# Replacements in a nanobody against a bacterial RES domain-containing protein

The surface this nanobody covers on its target, a bacterial RES domain-containing protein, centres on a short strand running into loops and a small helix. Acidic side chains and prolines line this stretch, while a neighbouring helix and strand add a hydrophobic patch. Everything said here about structures and binding comes from computed predictions, with nothing measured.

Target sequence: MPTAWRLLKTKFAHDAFSGEGARLYGGRWNSSGTAMVYLGESVSLCALEVLVHLQATAPLDAYSLIRVDYDSSYMADVDQTALPPEWADSPPPAEVQQIGDSWVAGSAGLLLRVPSAIVPAESNILLNPKHPDFGTLRISAPVRFRFDPRLFK

Starting nanobody: EVQLVESGGGVVQPGRSLRLSCAASGFSLSRGKMHWVRQAPGKGLEWIGNIYYTGSTKYNPSLKSLVTISRDDSTNTLYLQMNSLRAEDTAIYYCARSPYIKSKSGLAFAYWGKGTLVTVSS

Here is the predicted structure of the unmutated complex.
């Protein structure tokens, strides 16, 4: 089974797979109102995704890493050549957010591989937390994750 | 609301040229990948070619010398120029937008126009 990863603040680890944070605030691939869980294909990519959004207080927070094992038959792929050229911009374009919104609303799949805006040669994974096949995922207990202090010099 | 409306079809004599138009609304043609496809009577869909947001084009090898795809971003209009038309080019012509999510079928597009009929006959 292939593996994806979720890295988040420990205080939210009990709610890691509800999609509530994305539902409240939106993300690159969903607008507010759409529940979505964001995973990375590697632990290092997950760490980079957190680091680019760190606030000054981030070194004080504890982080948790969760392993997600999945059946590859549930994975679909975004076609990067079909995306608008500004797909990686900040803030995310509404057109890009609507891709994830439509994917969730249509219950089109469990997992969707998307390019990373930080490392476009690599991918993040979207998880529809309300998909009927959610129960096929093998989700580990959270494990403490610590950023190397040299990343903050 | 996304809409694609083809026009420019009709009856045309063999050997003549014809330019089809596809007016897009609800999105910008410069933001995606667009295609022309056709369906001859009683036959399946045949891919003609595409144009990327960069303006780069790719064509069905069997049609490459006969067709040109272009785009006018100021009018949000896609064009298909067809030359040296033959009776076998009789078909309904559609413009279509690529899906964002990869399909196992190469002709499963996210949005389709209603089509415009081209009849090549003397």

Numbering is sequential along each chain, not by an antibody scheme. In the starting binder's CDR1, Arg31 and Lys33 form salt bridges with target Glu86 and Asp79, respectively. In CDR2, Tyr53 rests on target Pro85. CDR3 makes backbone hydrogen bonds through Tyr100 and Lys102, a hydrophobic contact through Ile101, and a salt bridge from Arg97 to target Glu95.

## Arg31His, Tyr53Leu and Ile101Tyr

Given these three replacements, binding is expected to be weaker than at the start. Originally, binder Arg31 pairs with target Glu86 and lies against Pro84, binder Tyr53 covers target Pro85, and binder Ile101 fits against target Trp103 and Leu112. The variant cannot be placed reliably, so its contacts are unknown. Lost charge or crowding of the hydrophobic patch could contribute, but the effects cannot be separated.

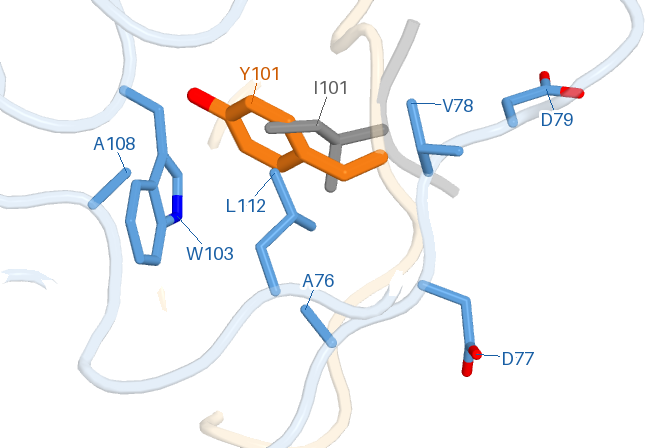
Ile101Tyr, with the old side chain gray, the new one orange, and target residues including Trp103 and Leu112 blue. The close-ups each come from a single predicted structure, whose polar contacts are dashed; the text goes by what most predictions agree on, which may be fewer bonds.

## Lys33His

As a variant of the starting design, Lys33His is a weaker predicted binder. The lysine forms a salt bridge with target Asp79 and a hydrogen bond to target Thr81, whereas histidine yields no dependable pose. Being shorter and mostly neutral, it probably cannot maintain that pairing.

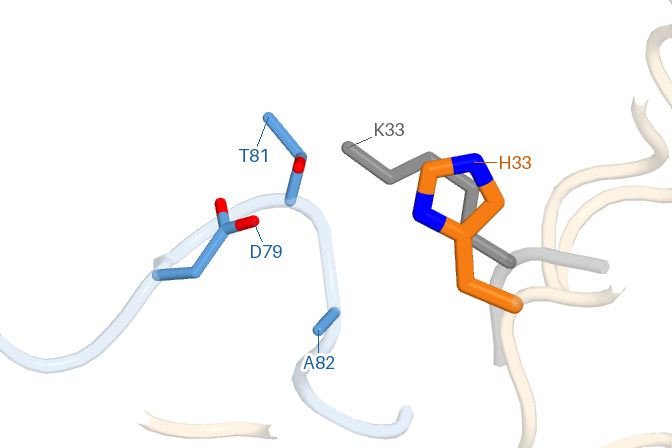
Lys33His beside target Asp79, Thr81 and Ala82.

## Ser30Asp, Lys33Asp and Tyr100Met

Here the binder carries all three replacements and is predicted to underperform the starting design. Binder Ser30 only grazes target Pro85, but Lys33 pairs with target Asp79, and Tyr100 lies against target Ala82, Glu95 and Ile99. The variant's placement is uncertain. Two new carboxylates may be repelled by this acidic surface, although losing the tyrosine could also explain the result.

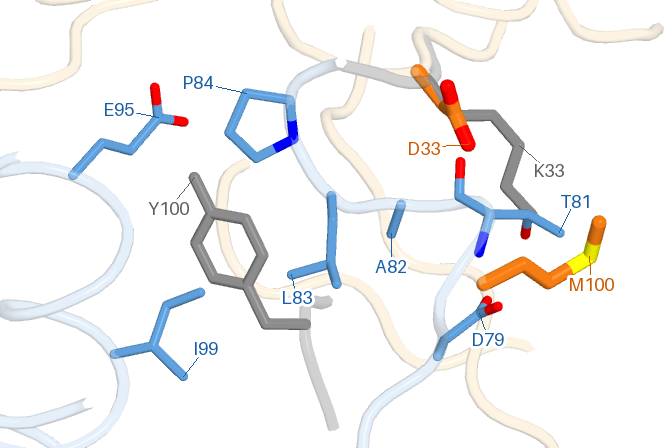
Tyr100Met and Lys33Asp laid onto the earlier design's pose, near target Asp79, Thr81, Glu95 and Ile99.

## Lys102Phe

If Lys102Phe goes ahead, the starting design is expected to remain the better binder. Lys102 makes a backbone-to-backbone hydrogen bond with target Asp77 and runs along target Asp77, Val78 and Asp79. Phenylalanine leaves the binding mode unresolved. A flexible, positive side chain plausibly suits those aspartates better than a rigid, nonpolar ring.

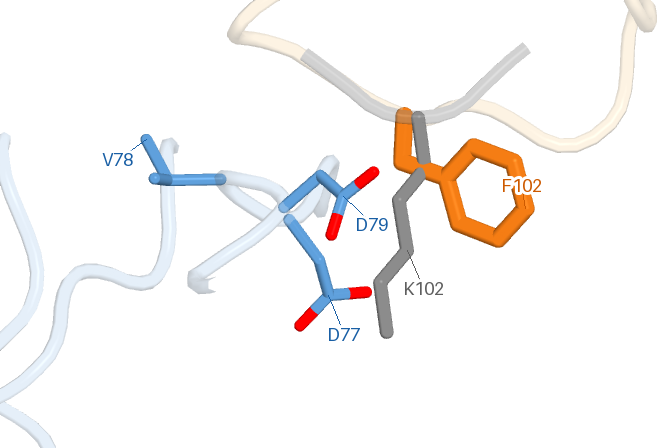
Lys102Phe alongside target Asp77, Val78 and Asp79.

## Tyr100Leu

Against the starting design, Tyr100Leu likely loses on predicted binding. Besides its packing, the tyrosine hydrogen-bonds to target Glu95 and pairs its backbone with that of target Asp79. No trustworthy pose emerges for leucine, which is hydrophobic but lacks the ring and hydroxyl. Hydrophobicity alone therefore seems insufficient here.

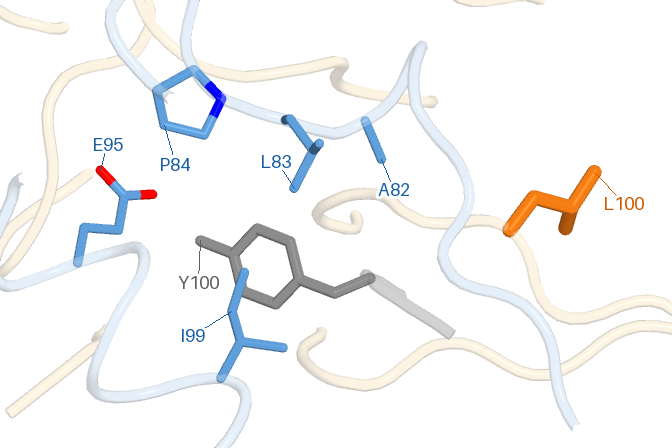
Tyr100Leu laid onto the earlier design's pose, near target Ala82, Glu95 and Ile99.

## Ser98Leu

Introducing Ser98Leu into CDR3 lowers predicted affinity, so the starting design is still the best design so far. The serine only brushes target Ala82, and the variant has no reliable placement. Contacts explain little here, though a bulkier residue might disturb the loop.

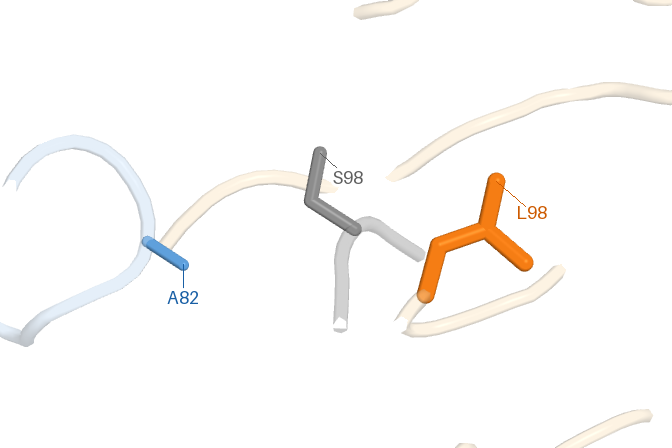
Ser98Leu near target Ala82.

## Lys58Asp

Given Lys58Asp in CDR2, binding is expected to improve greatly, and this variant becomes the best design so far. Neither residue makes a steady target contact. Elsewhere, binder Tyr100 gains packing against target Leu83, and binder Lys104 gains a hydrogen bond to the backbone of target Ser73. The benefit appears indirect, and the contacts do not reveal how the charge reversal produces it.

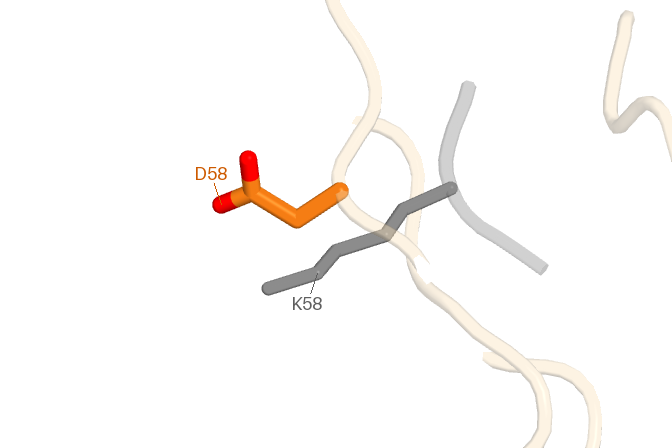
Lys58Asp, with no target residue close enough to draw.

## Gly32Tyr

As a variant of the Asp58 design, Gly32Tyr is predicted to bind about equally well and is not kept. The CDR1 glycine scarcely reaches target Ala82, whereas tyrosine lies against target Glu95 and hydrogen-bonds to it.

Binder Arg31 gains packing on target Pro85 but loses a salt bridge that it makes to target Glu95 in the Asp58 design. Binder Tyr100 shifts its packing from target Ala82 and Leu83 to Glu95. These gains and losses may cancel.

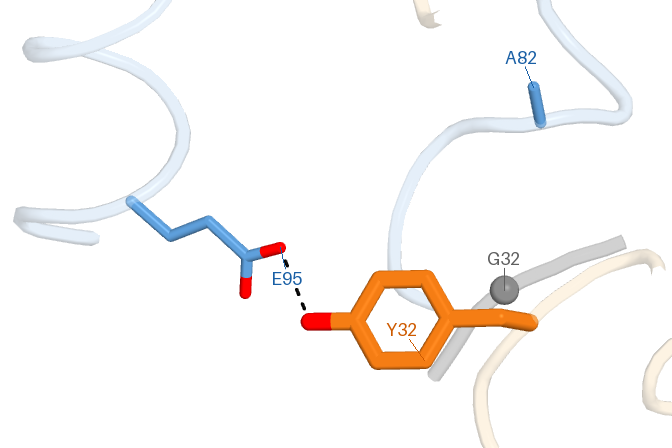
Gly32Tyr with target Ala82 and Glu95.

## Leu29Ile, Asp58Lys and Leu107Pro

Carrying these three replacements, the binder falls far short of the best design so far in predicted binding. None of the old residues steadily touches the target, and the new pose is uncertain. Asp58Lys undoes the earlier gain, making it a reasonable suspect, but Ile29 in CDR1 or Pro107 in CDR3 could also alter loop shape.

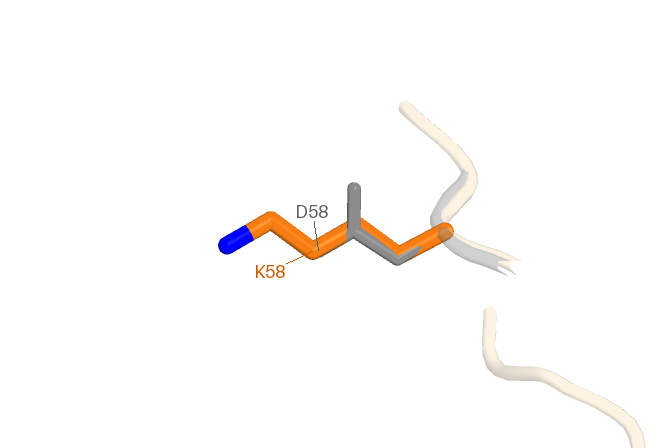
Asp58Lys laid onto the earlier design's pose, with no target residue near enough to draw.

## Lys33Asn, Tyr53Met and Lys102His

If these replacements go ahead, the Asp58 design is expected to remain the far better binder. They remove the lysines facing target Asp77 and Asp79, along with the ring on target Pro85, and no convincing pose results. Weaker charge pairing would fit the earlier single replacements at binder positions 33 and 102, although this variant isolates no cause.

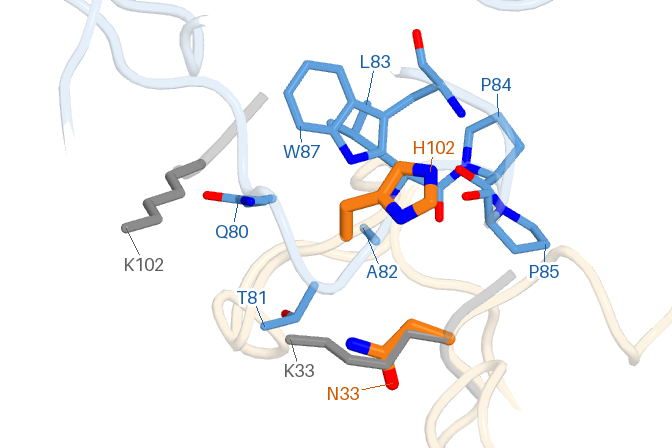
Lys102His and Lys33Asn laid onto the earlier design's pose, with target residues including Thr81, Ala82 and Pro85.

## Ser28Thr

Against the best design so far, Ser28Thr likely ties on predicted binding and is set aside. Neither side chain at this CDR1 position steadily engages the target. Binder Lys33 loses packing against target Thr81, apparently at little cost.

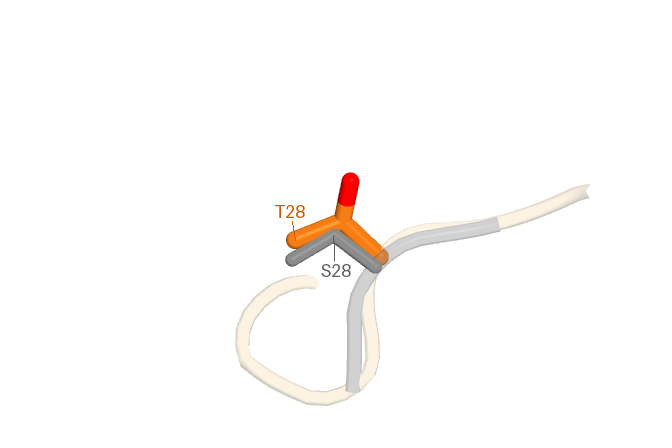
Ser28Thr, with no target residue within drawing range.

## Tyr53His

Introducing Tyr53His raises predicted affinity, and it joins Asp58 in the best design so far. Both rings rest on target Pro85, as aromatic side chains often do with proline. The smaller ring may fit more comfortably, but the unchanged contacts do not explain the gain.

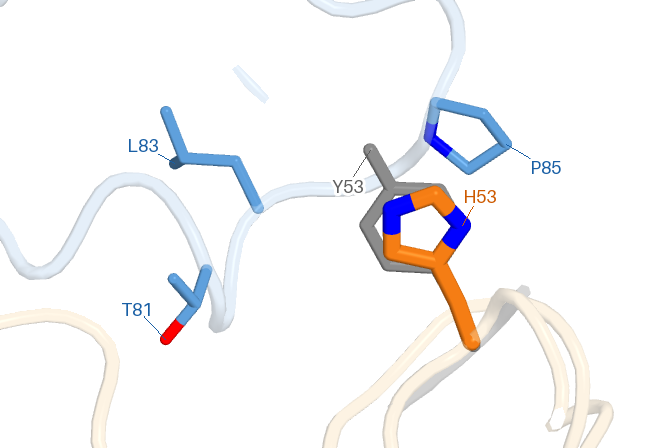
Tyr53His near target Thr81, Leu83 and Pro85.

## Ser28Thr, Gly32Tyr and Ala108Ser

Given these three replacements, binding is expected to improve over the His53 design, and all are carried forward. Binder Tyr32 again trades glycine's faint contact with target Ala82 for packing and a hydrogen bond with target Glu95. Binder Tyr100 again moves from target Ala82 and Leu83 to Glu95. Binder positions 28 and 108 have no steady target contact before or after.

Tyr32 cannot simply take the credit. It and Thr28 each tie when tried alone before His53 is present, and Ala108Ser in CDR3 is not tested separately.

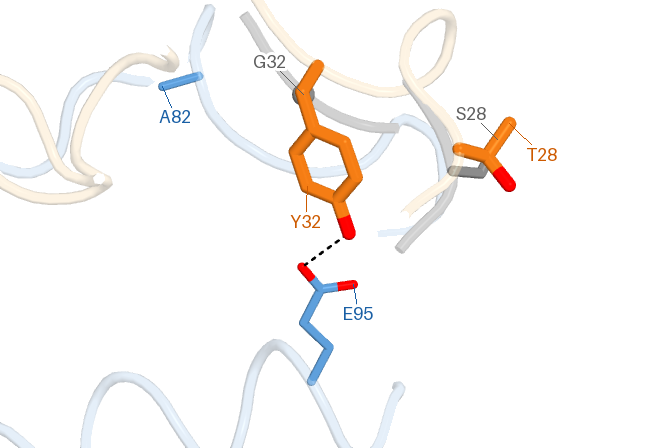
Gly32Tyr and Ser28Thr, with target Ala82 and Glu95.

## Pro99Trp

As a variant of the best design so far, Pro99Trp is a much weaker predicted binder. The CDR3 proline lightly touches target Asp79 and Ala82, while tryptophan only skims Ala82. Its neighbours lose more: Tyr100 its packing on target Glu95, Ile101 its packing on target Trp103, and Lys104 its hydrogen bond to the backbone of target Ser73. This suggests that proline holds the loop in a useful shape.

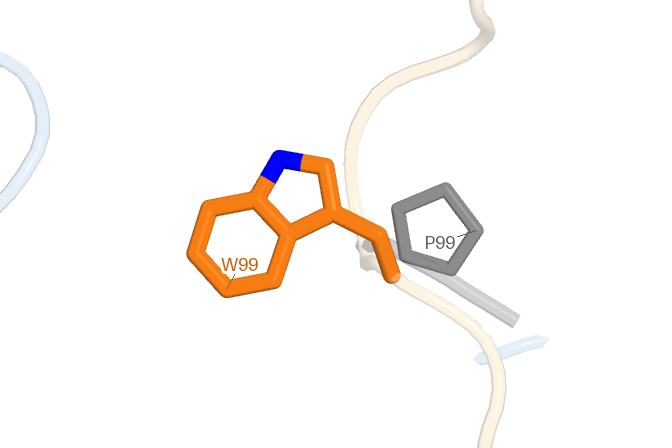
Pro99Trp, with no target residue close enough to draw.

## Tyr52Lys, Lys102Thr and Lys104Arg

With these three replacements, the binder is predicted to underperform the best design so far. In CDR2, Tyr52 leans on target Thr81, whereas lysine finds no steady partner. Binder Thr102 keeps the backbone pairing with target Asp77 and adds a hydrogen bond to that backbone, but retains packing only on target Asp79. Binder Arg104 keeps lysine's hydrogen bond to the backbone of target Met75 and loses the one to Ser73. Any of these losses could matter.

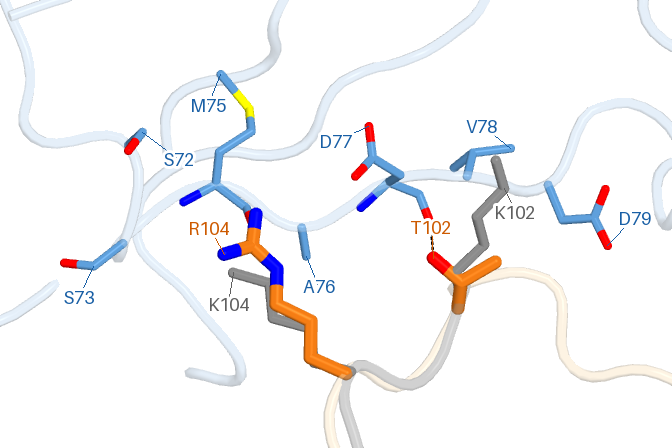
Lys104Arg and Lys102Thr near target residues including Ser73, Met75, Asp77 and Asp79.

## The resulting design

The best design overall carries Ser28Thr, Gly32Tyr, Tyr53His, Lys58Asp and Ala108Ser. It is predicted to bind far better than the start, with a confidently modelled interface.

Final sequence: EVQLVESGGGVVQPGRSLRLSCAASGFTLSRYKMHWVRQAPGKGLEWIGNIYHTGSTDYNPSLKSLVTISRDDSTNTLYLQMNSLRAEDTAIYYCARSPYIKSKSGLSFAYWGKGTLVTVSS

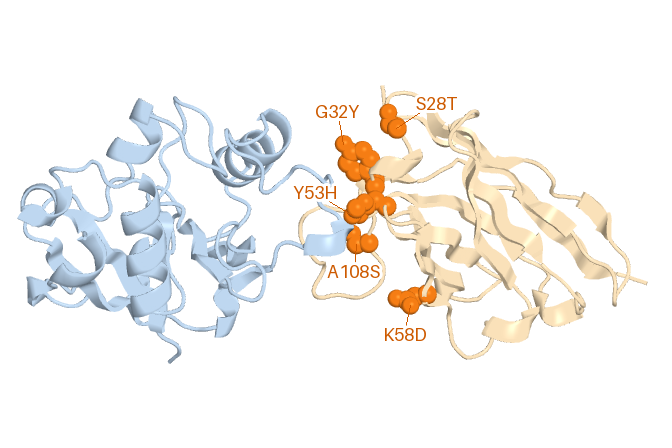
The whole final complex, with the target pale blue, the binder pale orange, and side chains that differ from the start as orange spheres.

## What this target wants from a binder

The predictions favor positive side chains facing the target's carboxylates: Arg31 at target Glu86 and Glu95, Lys33 at target Asp79, and Lys102 along target Asp77 to Asp79. Binder Lys104 adds hydrogen bonds to the target backbone at Ser73 and Met75. This charge preference is local, since aspartate is strongly favored over lysine at binder position 58, outside the direct contacts.

For packing, the favored design places binder Tyr32 and Tyr100 at target Glu95, Tyr52 at target Thr81, His53 at target Pro85, and the aliphatic Ile101 against target Trp103 and Leu112.

The predictions argue against removing the binder's positive charge at 33 or 102, swapping Tyr100 for an aliphatic residue, or adding bulk at 98 or 99. They favor keeping Ser98 and Pro99, which hardly touch the target but probably help position CDR3 along the target's backbone at Asp77 and Asp79.